# Building a nanobody against an Enterocin A Immunity protein: what each change does at the interface

The target is an Enterocin A Immunity protein from an unclassified Lachnospiraceae bacterium, and the sequence here may be only one domain of it. Proteins of this family protect bacteria from bacteriocins, the small toxins that they or their neighbours make. The binder is a nanobody, a single antibody domain that makes contact mainly through three loops: CDR1, CDR2 and CDR3. Both chains are numbered sequentially from their first residue, so the nanobody numbers are not those of a standard antibody scheme.

Target sequence: MNKFKKDTLLPILYDLALDETTQEDERKIIIDAKNRLETGEDFLTTVSKLKGGLMIVSADHILTENVLKLYSELLRQYPKRDIFGLPGGFIV

Starting nanobody: QVQLQESGGGLVQAGGSLRLSCAASGSVGTFILAGWYRQAPGKQREFVAISIGRSILYAGSVKGRFTISRDNAKNTVYLQMNSLEPEDTAVYYCNVVVDDEDYWGQGTQVTVSA

Backbone model:
Amino acid sequence: MNKFKKDTLLPILYDLALDETTQEDERKIIIDAKNRLETGEDFLTTVSKLKGGLMIVSADHILTENVLKLYSELLRQYPKRDIFGLPGGFIV
Amino acid sequence: QVQLQESGGGLVQAGGSLRLSCAASGSVGTFILAGWYRQAPGKQREFVAISIGRSILYAGSVKGRFTISRDNAKNTVYLQMNSLEPEDTAVYYCNVVVDDEDYWGQGTQVTVSA
């Protein structure tokens, strides 16, 4: 899969947000990332926050298949961590 | 720098089992992601199994037959492959994300004869 950019990630976030199998806490993280991209937040910052949110959800329960696919690709394509990848209490 | 070495491949009859190993060399932290991919002749590389924390995903064609596991003390990822079928014939690649980098192994051949 080609490396994600705003124009290729945003449709995926829309699809996951609308997918009935997406769990409520996963959906919150997905919608937050979608909104950040739509309002012009920095792409790499948004990806870092998305990874951090999914990390927290994954510590609580098993991710749904399609969300796990997204998360695995984000980790592979954007492996670098930053301080904003920590659980959602660190958004500045 | 991390290098991955796969082992455990080979020729096996249908219905048989193999255990693949993927050992990371060098100084490494804990794997954020560990996974196995495969590429059959004339096909694109496809995922087989992915482990992130407690979440594990298997390709539908291998679910129930294959098990991914890790030994963090040895920096090693395993793939237990049971009930092998000729359609499982491929080169199997180990993939990890560790220390903010994505790494791939060189691949190990698995051949399943009828």

## The target's site

The site has three neighbouring parts. One is a helical stretch whose exposed side chains include E65, L68, K69, Y71, S72, L75 and R76. Beside it lies a turn that runs from S58, A59 and D60 into the loop residues H61, I62 and L63. At the other end is a basic patch, where R76 is joined by P79, K80 and R81.

In the starting nanobody, CDR1 residues I32 and L33 rest against target L75, and L33 also touches S72. From CDR2, I50 meets S72, I52 covers L68, Y71, S72 and L75, and L57 covers E65, L68 and K69. Also in CDR2, the R54 side chain hydrogen-bonds to the backbone of A59, and the S55 side chain to the backbone of L63. CDR3 is acidic: D100 forms a salt bridge with R81, E101 forms one with K80, and V97 touches R76.

All structures and binding effects described here come from computation; nobody has measured them at the bench.

## CDR1 against the helix, CDR3 against the basic patch

The first design carries L33->T + E101->D. It is predicted to bind worse than the starting nanobody, which stays the working design. Binder L33 had been touching target S72 and L75, while E101 held its salt bridge with K80. The model places neither replacement reliably. Threonine is smaller and more polar than leucine, so the greasy contact with L75 probably weakens, but the two changes can't be separated.

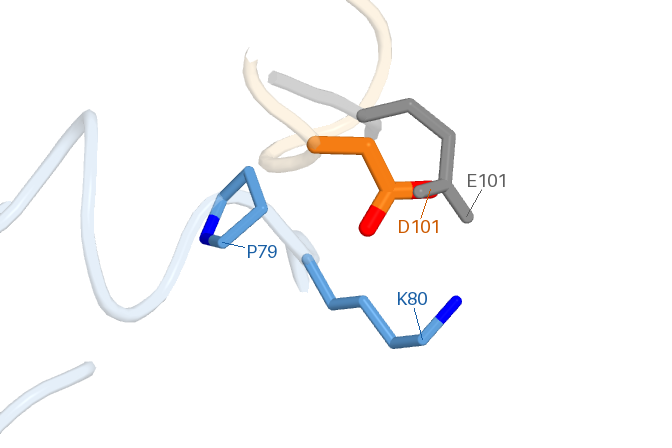
Close-up of E101->D near target P79 and K80, with the old side chain in gray, the new one in orange and target residues in blue; the variant is laid onto the earlier design's pose. In every panel, a dashed line is a polar contact in that particular model; some don't hold up in repeat predictions, and the text doesn't count them.

Next comes L33->F + I50->V. This pair is far inferior by the score, and the working design is unchanged. L33 sat on target S72 and L75, and I50 on S72; the positions of F33 and V50 are both uncertain. Phenylalanine is bulkier than leucine and may not fit the same space, though the smaller V50 could share the blame.

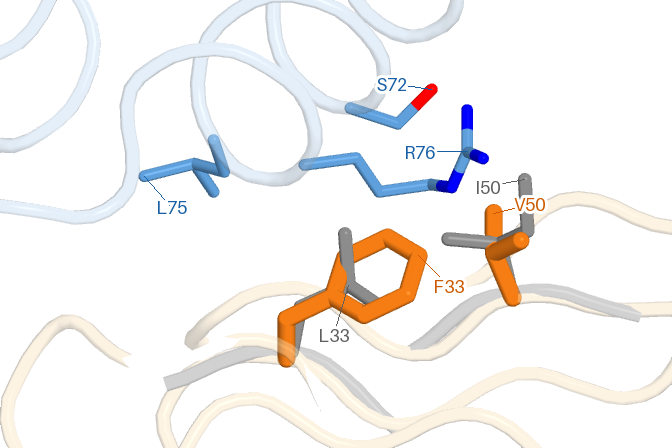
Close-up of L33->F and I50->V near target S72, L75 and R76, with the variant laid onto the earlier design's pose.

The next design has a single change, D100->Q. The score barely separates it from the working design, and it is not carried forward. D100 had a salt bridge with target R81 and lay against K80 and R81. Q100 still lies against both, and its side chain hydrogen-bonds to the backbone of R81. A polar contact without the charge seems to serve about as well here.

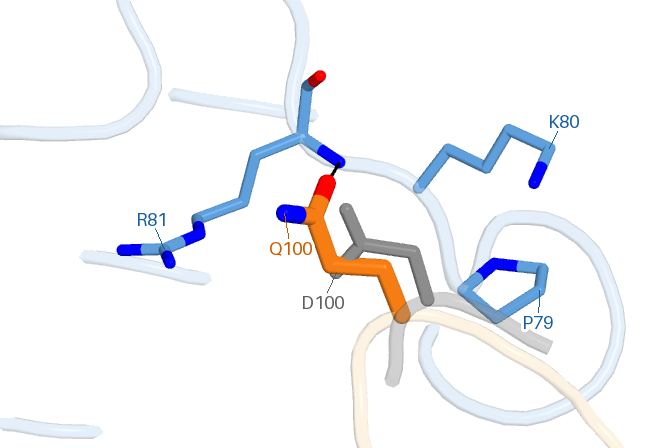
Close-up of D100->Q with target P79, K80 and R81.

## The CDR2 turn and the middle of CDR3

R54->Q + D102->K follows. It is predicted to bind worse, so the working design still stands. R54 loses a clear role, its hydrogen bond to the backbone of target A59, while D102 had only a slight contact with R76 and P79. Neither new side chain is placed with confidence. K102 does bring a positive charge towards the basic R76, which is likely unfavorable, but Q54 may contribute too.

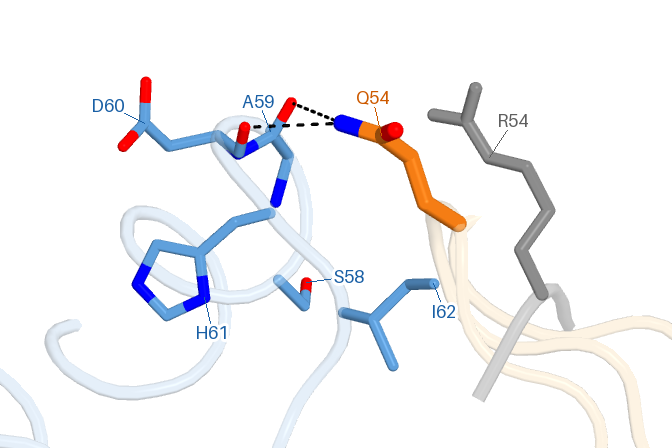
Close-up of R54->Q with target S58, A59, D60, H61 and I62.

In V98->A + D100->G, both changes are in CDR3. This design is superior by the score and becomes the working design. The contacts don't account for it. Position 98 has no lasting contact with the target before or after, and G100 gives up the salt bridge with target R81, keeping only a faint touch on P79 and K80. The gain can't be assigned to either change.

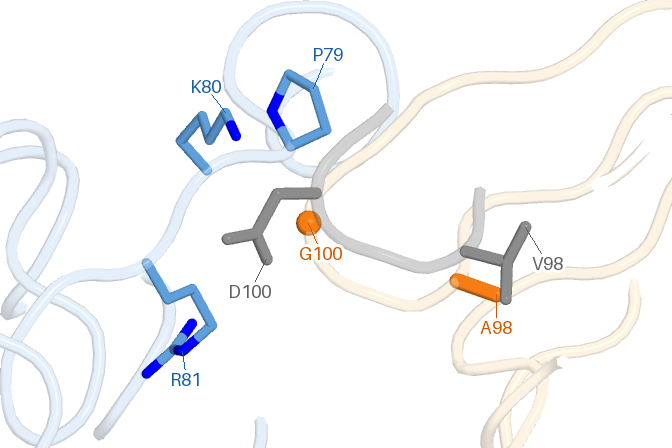
Close-up of V98->A and D100->G with target P79, K80 and R81.

Now G53->A, on its own in CDR2. It is predicted to bind better, and it is carried forward. G53 had no steady contact with the target, whereas the A53 methyl group rests against S58. Elsewhere, binder D102 now lies against R76. A small side chain probably fills a little space beside S58 that glycine leaves open.

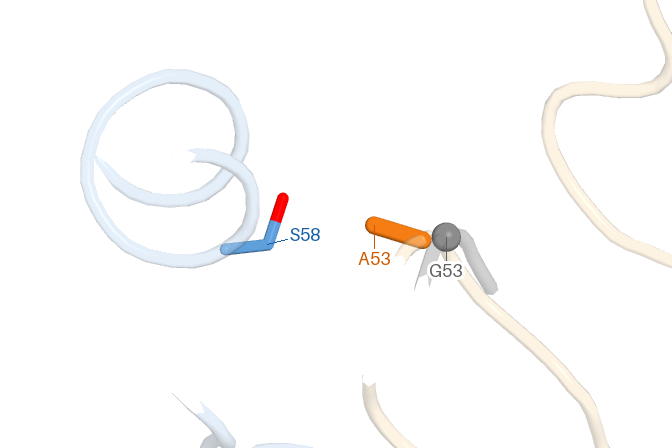
Close-up of G53->A beside target S58.

V97->I adds one carbon to a CDR3 side chain. The result is worse by the score, and the working design keeps V97. V97 touches target R76 and P79; I97 keeps R76 but exchanges P79 for L75, and D102 loses its contact with R76. The extra bulk may be disturbing the neighbouring part of the loop.

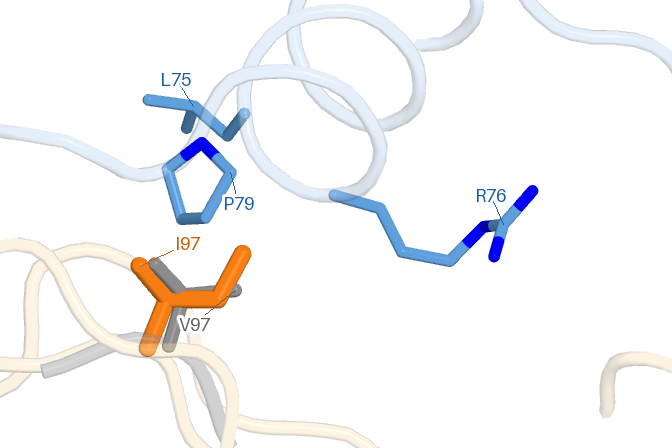
Close-up of V97->I with target L75, R76 and P79.

## CDR1 again, with partners in CDR2 and CDR3

L33->P + G100->D joins a CDR1 change to the return of aspartate at position 100. The pair is predicted to bind far worse, and it is dropped. L33 had been in contact with target S72, L75 and R76, while G100 only grazed P79 and K80. The model is unsure where either new residue goes. Proline restricts the backbone and is a smaller side chain than leucine, a plausible source of trouble, but D100 arrives with it and can't be cleared.

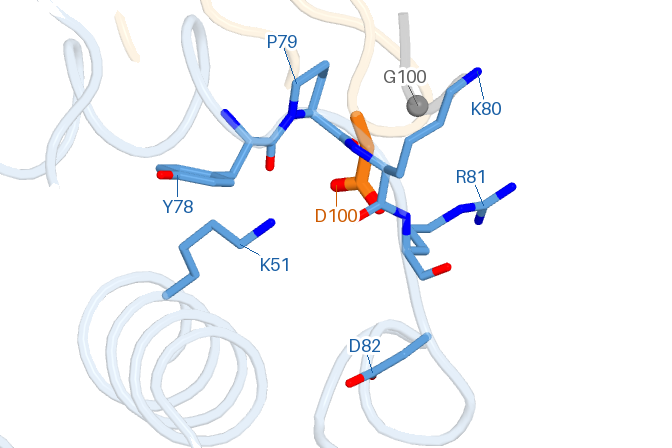
Close-up of G100->D near target K51, Y78, P79, K80, R81 and D82, with the variant laid onto the earlier design's pose.

I32->R + L33->I alters two adjacent CDR1 residues. It is far inferior by the score, and the working design remains. I32 had rested on target L75, and L33 on S72, L75 and R76; no reliable placement exists for either replacement. An arginine at position 32 would sit near a basic part of the target, so charge repulsion is a reasonable suspicion, though not one this pair can isolate.

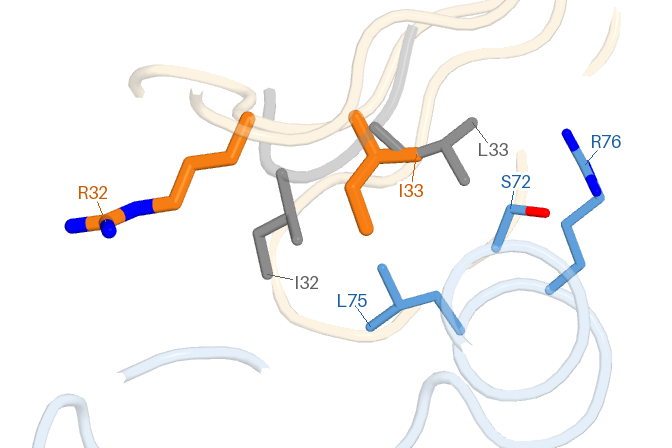
Close-up of I32->R and L33->I near target S72, L75 and R76, with the variant laid onto the earlier design's pose.

A53->G + S55->N puts glycine back at position 53 and alters S55 as well. By the score it is roughly level with the working design, which is retained. G53 loses the contact with target S58. N55 keeps the side-chain hydrogen bond to the backbone of L63 and the contact with L68, and adds I62, while binder I52 no longer touches L68. Asparagine is polar like serine, which likely lets it keep that hydrogen bond.

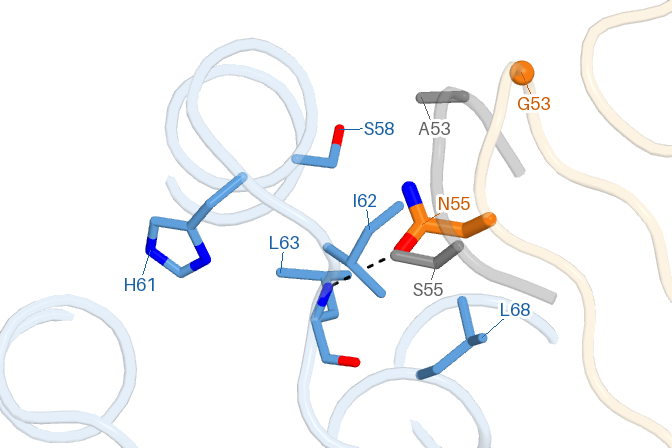
Close-up of A53->G and S55->N with target S58, H61, I62, L63 and L68.

S55->R + E101->K replaces two polar contact residues with basic ones. The prediction is far worse binding, and neither change is kept. S55 had been hydrogen-bonded to the backbone of target L63 and in contact with L68, and E101 had been paired with K80. The model can't settle on a position for either new side chain. K101 would set like charge against K80, which probably hurts, although R55 may be just as damaging.

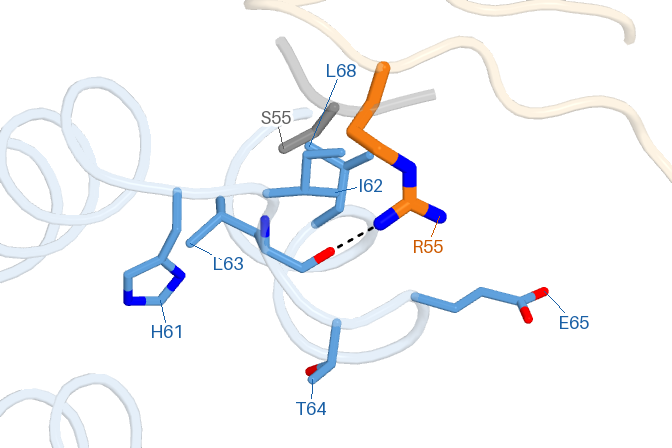
Close-up of S55->R with target H61, I62, L63, T64, E65 and L68.

I32->E is a lone change in CDR1. It scores about the same as the working design and isn't adopted. I32 lies on target L75, whereas E32 leaves that contact and forms a salt bridge with R81. Binder R54 also picks up contacts with H61 and I62. Opposite charge near the basic patch seems to make up for the lost greasy contact.

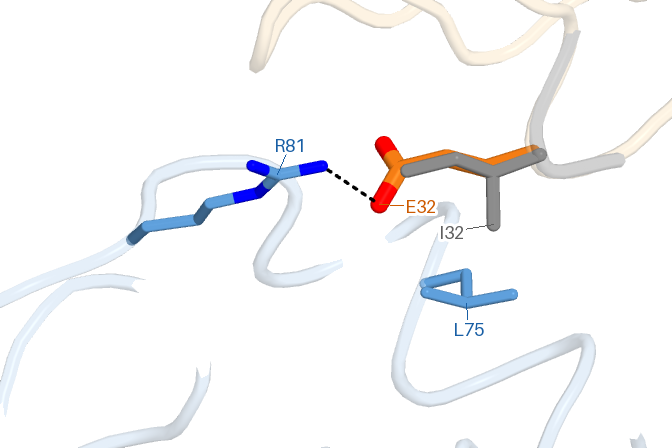
Close-up of I32->E with target L75 and R81.

## CDR2 across the turn and the helix

I50->L + R54->K changes two CDR2 residues. This design is predicted to bind better and becomes the working design. L50 moves its contact from target S72 to L68, while L57 gives up its own contact with L68. R54 had only a slight touch on I62; K54 hydrogen-bonds through its side chain to the backbone of D60 and lies against D60 and H61. A positive lysine beside the acidic D60 is a sensible match, but the gain belongs to the pair.

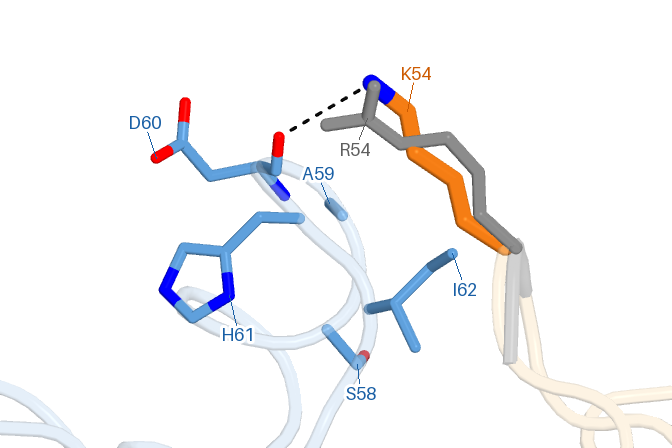
Close-up of R54->K with target S58, A59, D60, H61 and I62.

L57->D + G100->L again pairs CDR2 with CDR3. It comes out far worse by the score, so both positions revert. L57 had covered target E65 and K69, and D57 instead sits close to E65 with the same negative charge. At position 100, leucine grazes P79 and K80 much as glycine did. Repulsion at E65 is the likelier reason, though L100 isn't ruled out.

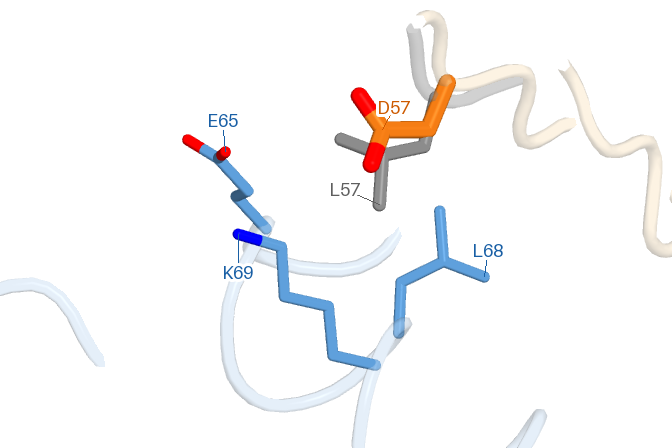
Close-up of L57->D with target E65, L68 and K69.

S55->V + G100->D is the next combination. It is predicted to bind far worse, and the working design is unchanged. S55 had hydrogen-bonded to the backbone of target L63 and touched L68; G100 had little contact to lose. Neither new residue has a dependable position. Valine's side chain can't form a hydrogen bond, so the link to L63 is presumably lost, but D100 could add to the damage.

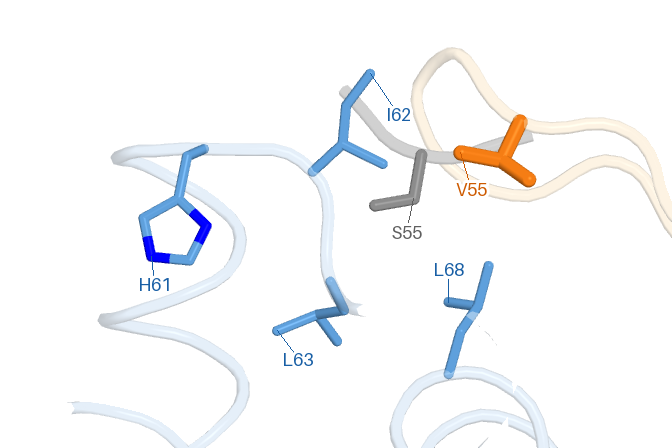
Close-up of S55->V with target H61, I62, L63 and L68.

A53->V enlarges the small side chain beside target S58. On its own, this change is inferior by the score and is not kept. V53 still touches S58, and K54 even gains a side-chain hydrogen bond to the backbone of A59. The listed contacts therefore don't explain the loss; valine's extra bulk may simply be less comfortable here.

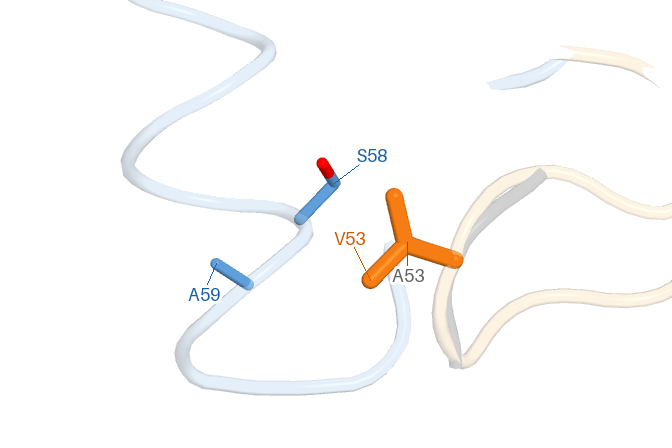
Close-up of A53->V with target S58 and A59.

A53->S + D102->Y brings a hydroxyl to each position. The design is predicted to bind worse, and A53 and D102 stay. S53 keeps its contact with target S58 and adds a side-chain hydrogen bond to that residue's backbone. Y102 hydrogen-bonds to R76 and touches R76 and P79, where D102 had touched only P79, but binder W104 loses R76. The added contacts don't predict this result. Losing a negative charge near the basic patch may matter.

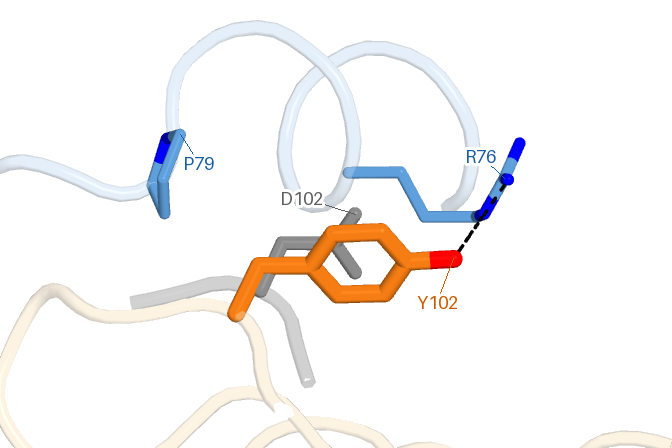
Close-up of D102->Y with target R76 and P79.

## The final complex

The best design overall is therefore the one that carries I50->L, G53->A, R54->K, V98->A and D100->G. It is predicted to bind far better than the starting nanobody, and its modelled interface is moderately confident.

Final nanobody: QVQLQESGGGLVQAGGSLRLSCAASGSVGTFILAGWYRQAPGKQREFVALSIAKSILYAGSVKGRFTISRDNAKNTVYLQMNSLEPEDTAVYYCNVVADGEDYWGQGTQVTVSA

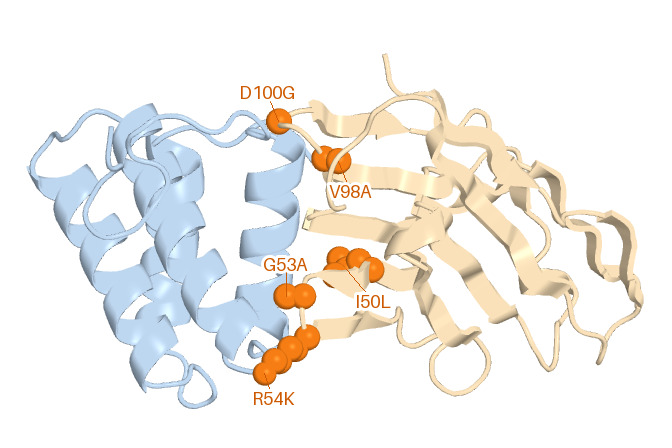
The whole final complex, with the target in pale blue, the binder in pale orange, and the side chains that differ from the start as orange spheres.

## What this target wants from a binder

Along the helix, the predictions favor greasy side chains of fitted size. Binder L33 sits on target S72 and L75, and every design that replaces it, with T, F, P or I, scores worse, though always with a second change present. I52 spans L68, Y71, S72 and L75 and was never varied, so its importance is inferred from contacts alone. L50 is favored together with K54. L57 suits the stretch by E65 and K69, where an acidic residue is best avoided. Position 32 is more flexible: isoleucine on L75 and glutamate paired with R81 score alike, while arginine appears only in a far worse pair.

At the turn, small and polar residues do well. Alanine at position 53 beats both glycine and valine when each is compared alone. Lysine at 54 reaches D60 and H61. Serine at 55 holds the backbone of L63; asparagine can hold it too, while arginine and valine appear only in far worse pairs.

Against the basic patch, the predictions favor keeping acidic E101 by K80 and D102 near R76 and P79. Lysine at either position occurs only in worse designs, as do the milder changes E101->D and D102->Y, each time with a partner change. V97 is preferred to isoleucine. Not every possible salt bridge pays, however: glycine at 100, together with A98, outscores the original aspartate that paired with R81, and both later designs that restore D100 fall far behind, again with other changes present.

The broader lesson is that adding contacts is not enough. The predictions favor modest side chains that fit the helix and turn, with negative charge kept at selected points facing the basic patch. Only experiments can show whether any of these designs really binds.